Side-chain recognition between a minibinder and a tail fibers protein

The target is a tail fibers protein, or possibly one domain of it: MILTEQETIRLREKVKTILSVGFHEVLFEKADGSIRRMTCTRDLDLLPYKEIQAPGPEAHKEPVSYIRVFDTKLNEWRSFCFNKLISVNGLQTETLLVL

The starting design is a helical minibinder of 82 residues: SEEEKRERERDVKRLIALVKDFKALRDFAKDMGKRFKKALKRAKARGESKEIIKFLRLYTAIFTLVFAAAKEKRKREEARNQ

A model of the two together, with the target as the first chain:
Amino acid sequence: MILTEQETIRLREKVKTILSVGFHEVLFEKADGSIRRMTCTRDLDLLPYKEIQAPGPEAHKEPVSYIRVFDTKLNEWRSFCFNKLISVNGLQTETLLVL
Amino acid sequence: SEEEKRERERDVKRLIALVKDFKALRDFAKDMGKRFKKALKRAKARGESKEIIKFLRLYTAIFTLVFAAAKEKRKREEARNQ
Repeated sequence: MILTEQETIRLREKVKTILSVGFHEVLFEKADGSIRRMTCTRDLDLLPYKEIQAPGPEAHKEPVSYIRVFDTKLNEWRSFCFNKLISVNGLQTETLLVL
Repeated sequence: SEEEKRERERDVKRLIALVKDFKALRDFAKDMGKRFKKALKRAKARGESKEIIKFLRLYTAIFTLVFAAAKEKRKREEARNQ
């Protein structure tokens, strides 16, 4: 999906808010064109103890083009780019933008 | 804060006018409303900061309104198709 900088900023804030509470299923396209379905969270109450002590790169500098999320099935941090995001909990990226 | 509630309601109506898949939006908003409401109750019980409680209350209200609006819009579409 092609996004302007303003659309990326809006989408980022909405996705951060959604992922801050509970577990979520995100669909996104990887660089090789394959579709990844990932169960993830940014909810501090749901992270393992060691991950709470090291909240990741958001403490320093955060590019607007992607977001880091904790993959609960792989038990590790992952990221995806907003221009590759397909859906969050079954809601399409295009709908998230107007939400 | 009544003024803020009315503005939020107007923003939700504008959003609903732009959305095409009301079943997906309804289901999403219902789920998010439940999640934020549960988080709000937990935050109050733990004595979380005023700013955290305000944030959770806001998004609980937003998703509750989005759910109600999406549900009503879908109901009207079904009636029109009858």

The site has two neighbouring regions. One is a largely hydrophobic patch around target Ile18, Asn89, Leu91, Thr95, Val98 and Leu99, facing binder helix 1 and the early part of helix 2. The other comprises target Thr17, the stretch from Val21 to His24 and the acidic Asp45, facing the rest of helix 2 and part of helix 3. All structures here, and all verdicts on whether a mutation strengthens, weakens or maintains binding, come from computation rather than measurement.

Each mutant is made from the current lead, initially the starting design, and compared with it. Its mutations are carried forward only if it ranks higher.

Mutant 1. F28V changes a helix 2 phenylalanine that lies against target Ile18, Asn89 and Leu91. The mutant ranks far lower, and the modelling finds no reliable placement for it. Valine is hydrophobic too, but it is probably too short to span these residues, and its branched side chain is less suited to a helix.

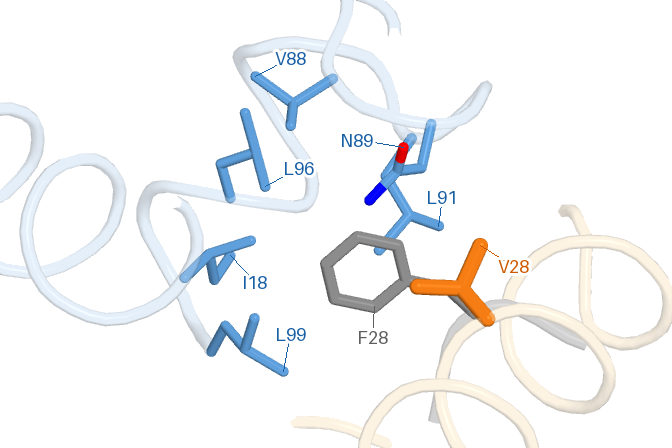
F28V beside target Ile18, Asn89 and Leu91, with the old side chain gray, the new one orange and target residues blue. In every panel, a dashed line is a polar contact in that particular model; the text follows the consensus of the predictions, so the two can differ.

Mutant 2. A39R/R76E alters binder Ala39, which touches target Val21, and Arg76 in helix 3, which has no lasting target contact. The pair outperforms the starting design in silico and becomes the current lead. Arg39 still meets Val21, while Glu76 stays off the interface. Binder Arg35 gains a hydrogen bond to the Val21 backbone, and binder Arg42 loses its packing against target Asp45. This comparison cannot divide the credit between the mutations.

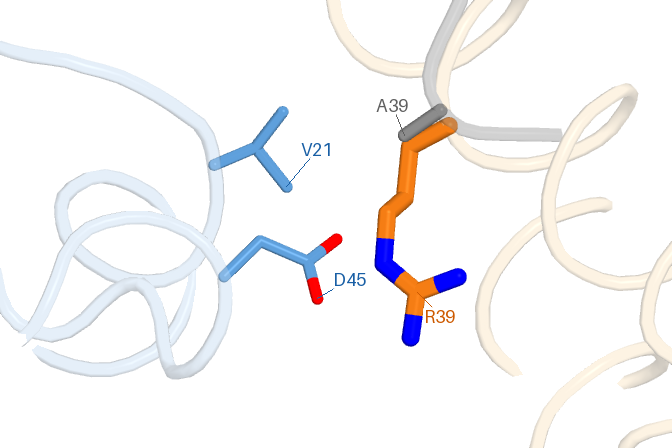
A39R with target Val21 and Asp45.

Mutant 3. L18Q/L25K replaces two binder leucines, Leu18 against target Val98 and Leu25 against target Leu91. The combination is predicted to be harmful. Neither new residue keeps a steady contact, and the binder sits differently on the target. Polar side chains presumably make poor partners for this hydrophobic patch, although the two effects are not separated here.

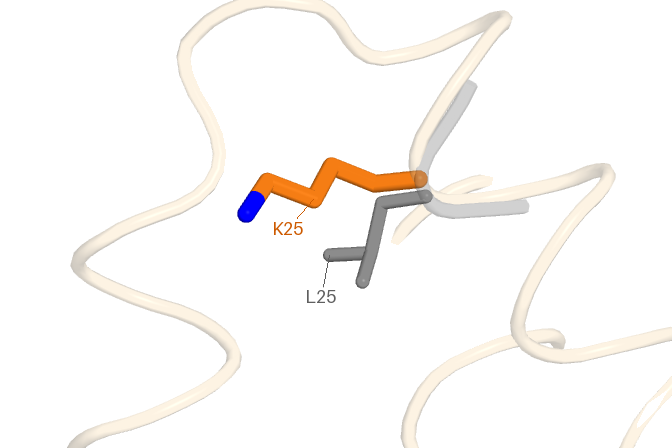
L25K, with the old binder laid onto the new pose and no target residue near enough to draw.

Mutant 4. R35P/V66F changes binder Arg35, which hydrogen-bonds to the backbone of target Val21 and Phe23 and rests against His24, and binder Val66, which touches target Leu99. This mutant underperforms by a wide margin in silico. The binder shifts, with Pro35 only grazing Val21 and Phe66 lacking a stable partner. Proline cannot donate those hydrogen bonds and may distort helix 2, but the larger residue at 66 could also contribute.

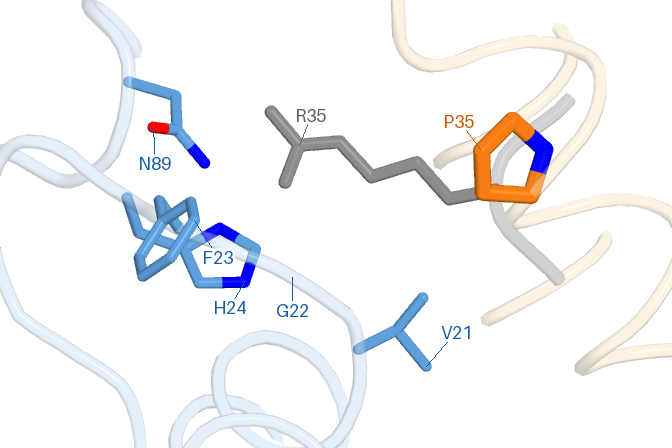
R35P beside target Val21, Gly22, Phe23 and His24.

Mutant 5. Y59N exchanges a helix 3 tyrosine that leans on target Thr17. The mutant ranks higher and takes over as the current lead. Asn59 only brushes Thr17, while binder Arg35 adds packing against target Val21. Removing the bulky ring may let helix 2 settle more closely, though the contacts alone do not establish this.

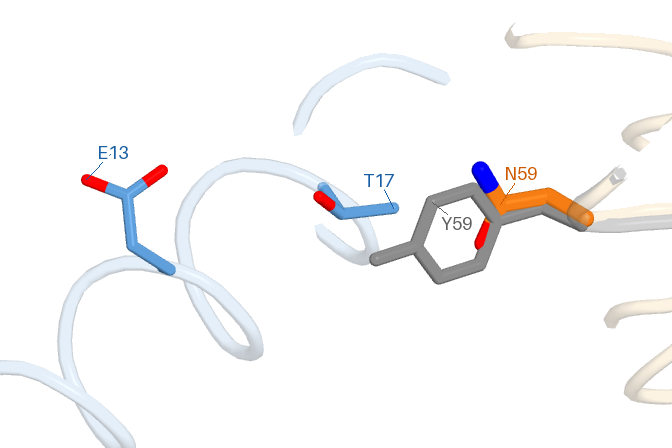
Y59N with target Glu13 and Thr17.

Mutant 6. R35T replaces the arginine that, in the current lead, hydrogen-bonds to target His24 and the backbone of Val21 and Phe23, while lying against Val21 and His24. The mutation is predicted to be harmful. Thr35 retains only the Val21 packing, probably being too short to reach the hydrogen-bond acceptors. New salt bridges from binder Arg39 to target Asp43 and Asp45 apparently do not compensate.

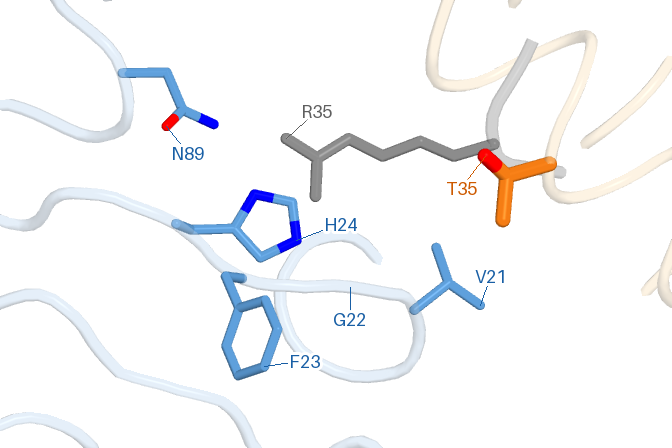
R35T near target Val21, Phe23, His24 and Asn89.

Mutant 7. F28Q puts glutamine in place of the ring that now contacts target Ile18, Val88, Asn89 and Leu91. The result ranks far lower, with no dependable model of the complex. Glutamine reaches further than valine but brings a polar amide. Together the two substitutions suggest that this position needs both size and hydrophobicity.

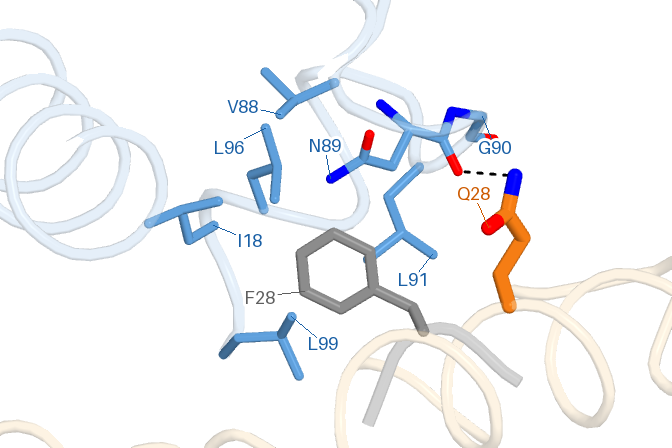
F28Q among target Ile18, Val88, Asn89 and Leu91.

Mutant 8. L25K, this time alone, changes the leucine that meets target Leu91. In silico it underperforms severely, and no bound arrangement can be assigned with confidence. The likely cost is placing a charged group against a nonpolar surface, where it would shed water without finding a counter-charge.

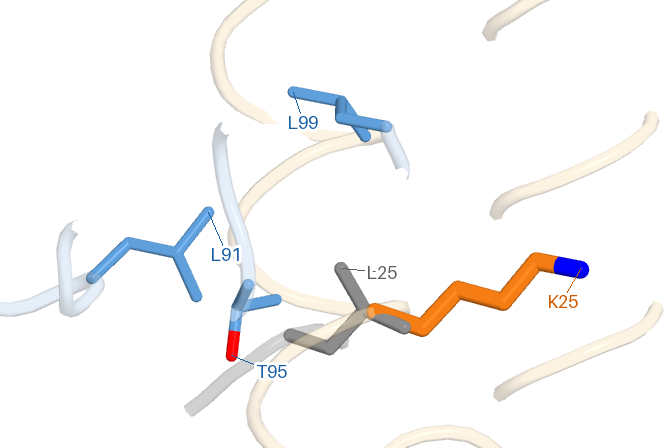
L25K laid onto the earlier design's pose, with target Leu91, Thr95 and Leu99.

Mutant 9. L15Y alters a helix 1 leucine that rests on target Val98 and Leu99. The mutant ranks lower. Tyr15 touches the same two residues, and binder Val66 gains a contact with Leu99, so lost contacts do not explain the result. The rigid ring and its hydroxyl may simply fit this aliphatic surface less well.

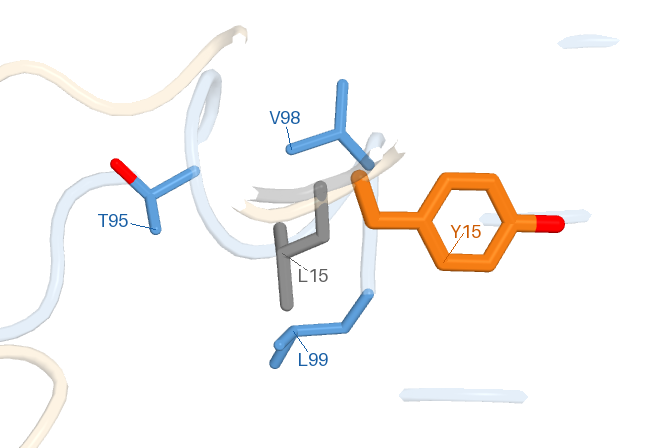
L15Y with target Thr95, Val98 and Leu99.

Mutant 10. F55I substitutes a helix 3 phenylalanine in contact with target Thr17. The change is predicted to be harmless but brings no gain, so Phe55 stays. Ile55 makes no persistent target contact, which suggests that the ring's touch on Thr17 contributes little.

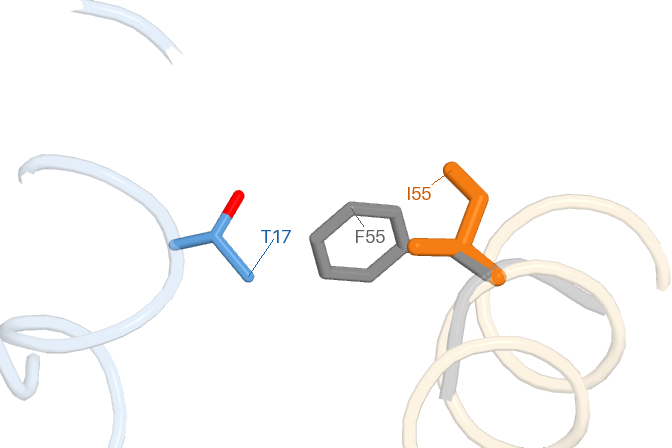
F55I beside target Thr17.

Mutant 11. R39A restores alanine where binder Arg39 lies against target Val21. The ranking is essentially unchanged, and the current lead keeps its arginine. Ala39 makes only glancing contact with Val21. In this background the long side chain seems dispensable, a reason for caution in crediting it with the gain in mutant 2.

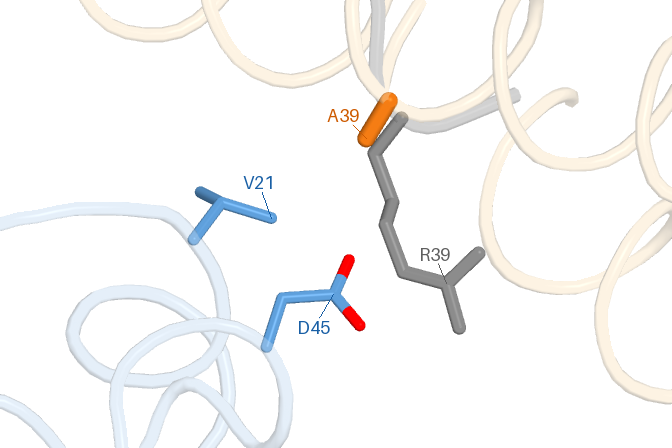
R39A with target Val21 and Asp45.

Mutant 12. R35F swaps phenylalanine for the arginine that engages target Val21, Phe23 and His24. It is predicted to be very harmful, and the binder's placement becomes uncertain. A phenyl ring offers packing surface but no hydrogen-bond donor, so it probably leaves the target's backbone carbonyls without a partner.

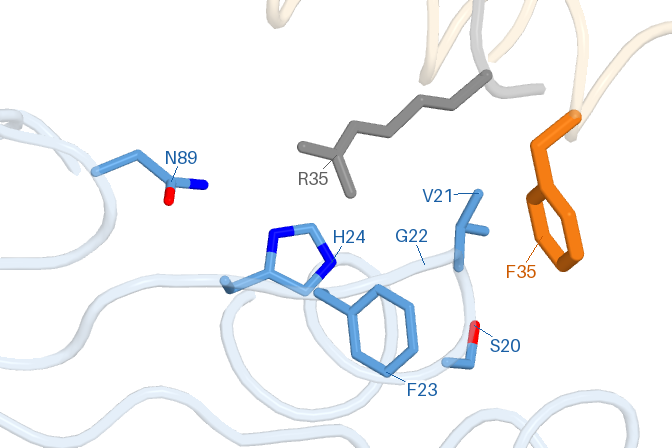
R35F near target Ser20, Val21, Phe23 and His24.

Mutant 13. R35Y places tyrosine at the same position, where arginine bonds to the target backbone and His24. This mutant also ranks far lower and yields no trustworthy complex. Tyrosine can donate a hydrogen bond, but a hydroxyl on a rigid ring seems unable to stand in for a guanidinium group on a flexible chain.

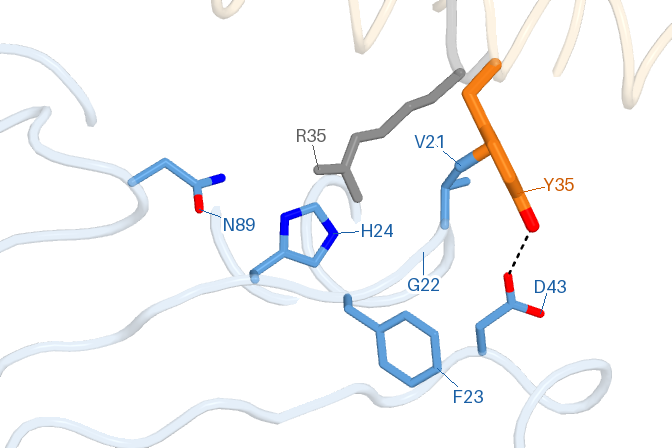
R35Y near target Val21, Phe23, His24 and Asp43.

Mutant 14. F36K changes the helix 2 phenylalanine that covers target Thr17 and Val21. It greatly underperforms the current lead in silico, and no convincing binding mode emerges. The ring probably shields the methyl groups of both target residues, a role that a slender, charged lysine would fill poorly.

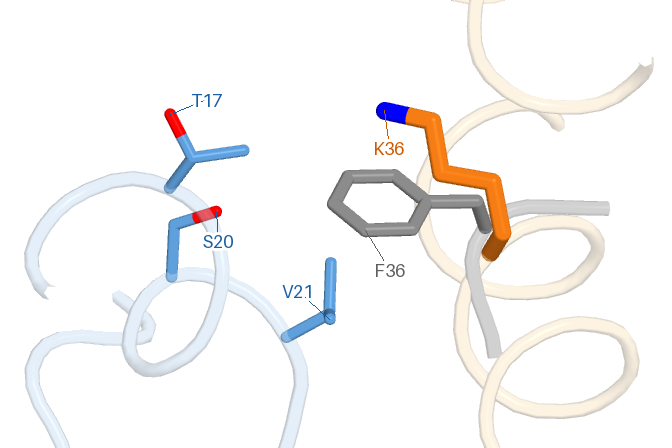
F36K laid onto the earlier design's pose, with target Thr17, Ser20 and Val21.

Mutant 15. V19F/L25M alters binder Val19, a loop residue in light contact with target Thr95 and Val98, and Leu25, the partner of target Leu91. The pair ranks far lower. Phe19 finds no steady contact, and Met25 merely skims Leu91 and Thr95. Both replacements are hydrophobic, so shape is the likely problem, though neither can be blamed individually.

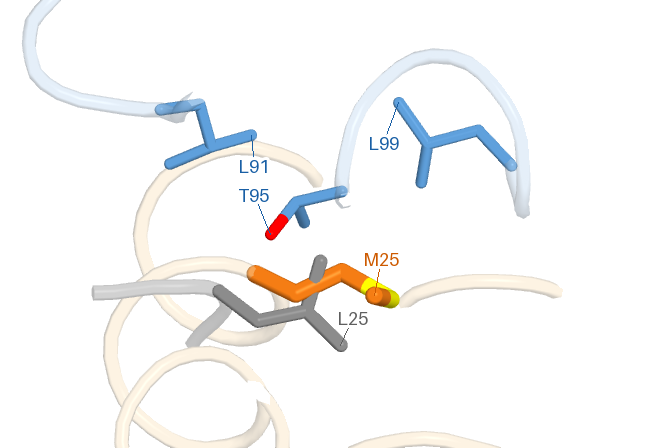
L25M with target Leu91, Thr95 and Leu99.

Mutant 16. I62Y replaces a helix 3 isoleucine that has no consistent contact with the target. The mutation is predicted to be helpful, and the mutant becomes the current lead. Tyr62 lies against target Leu99. The longer aromatic side chain appears to cross a gap that isoleucine leaves open, extending coverage of the hydrophobic patch.

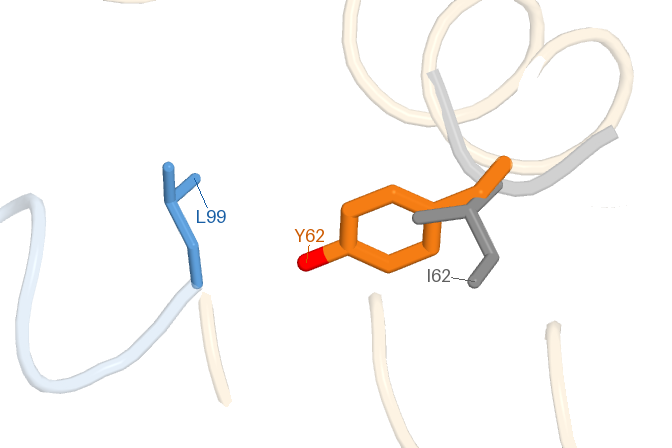
I62Y beside target Leu99.

Mutant 17. R39L/R46H changes two helix 2 arginines, Arg39 against target Val21 and Arg46 in a salt bridge with target Asp45. The mutant underperforms in silico. Leu39 preserves the Val21 contact, His46 has no stable partner, and binder Arg35 trades packing against target His24 for a hydrogen bond. The lost salt bridge is a plausible cause, since histidine is shorter and mostly neutral, but R46H is not tested alone.

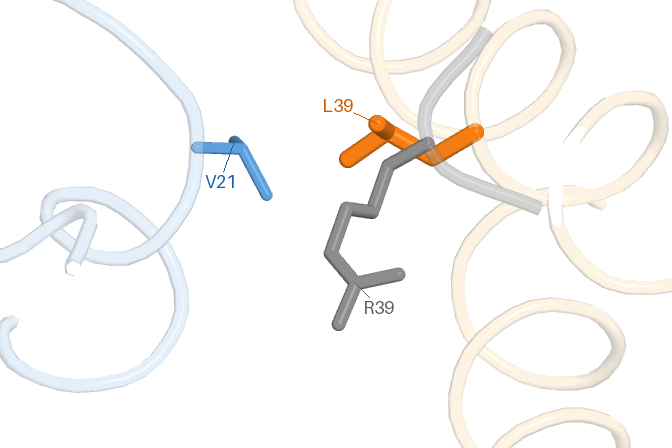
R39L beside target Val21.

Mutant 18. D31E lengthens a helix 2 aspartate that just reaches target Asn89. It ranks about level with the current lead and is not retained. Glu31 holds no steady contact, and binder Arg35 again exchanges packing for a hydrogen bond at target His24. The light touch on Asn89 appears to matter little.

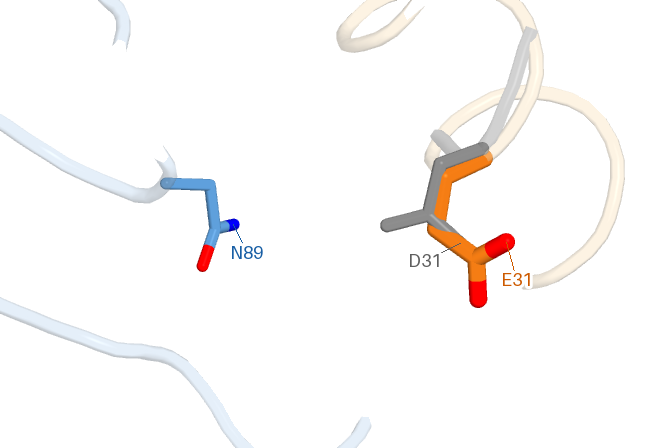
D31E beside target Asn89.

The best design overall is mutant 16, which carries A39R/Y59N/I62Y/R76E. It ranks far higher than the starting design, and its interface is predicted with confidence.

Its sequence is: SEEEKRERERDVKRLIALVKDFKALRDFAKDMGKRFKKRLKRAKARGESKEIIKFLRLNTAYFTLVFAAAKEKRKEEEARNQ

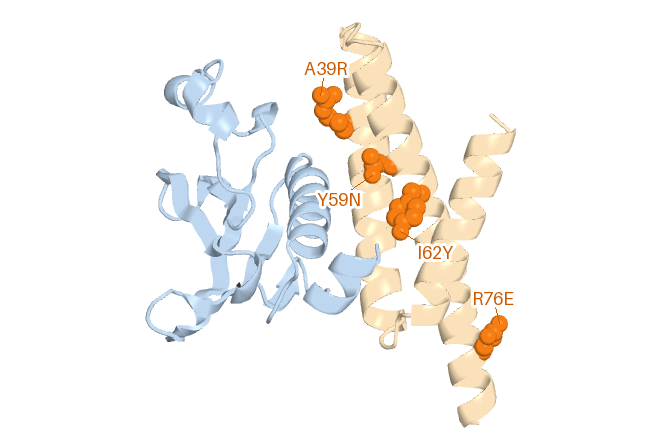
The whole final complex, with the target pale blue, the binder pale orange and side chains that differ from the start as orange spheres.

The predictions favor a binder whose interface is carried by helix 2. They call for a large hydrophobic ring at position 28 against target Ile18, Asn89 and Leu91, leucine at 25 against Leu91, and phenylalanine at 36 over Thr17 and Val21. At binder position 35 they favor arginine, which reaches the backbone of target Val21 and Phe23 and outranks every replacement tried.

Around this core, the preferred design keeps binder Leu15 and Leu18 on target Val98, with Leu15 and Tyr62 covering target Leu99. It has the smaller asparagine rather than tyrosine at 59, and arginines at 42 and 46 opposite target Asp45, although the separate worth of those salt bridges is untested. Binder positions 31, 39 and 55 tolerate the single mutations tried. The changes to avoid, on these predictions, are charged or polar side chains at 25, 28 and 36, a small residue at 28, tyrosine at 15, and any substitution at 35 that gives up the hydrogen bonds to the target backbone.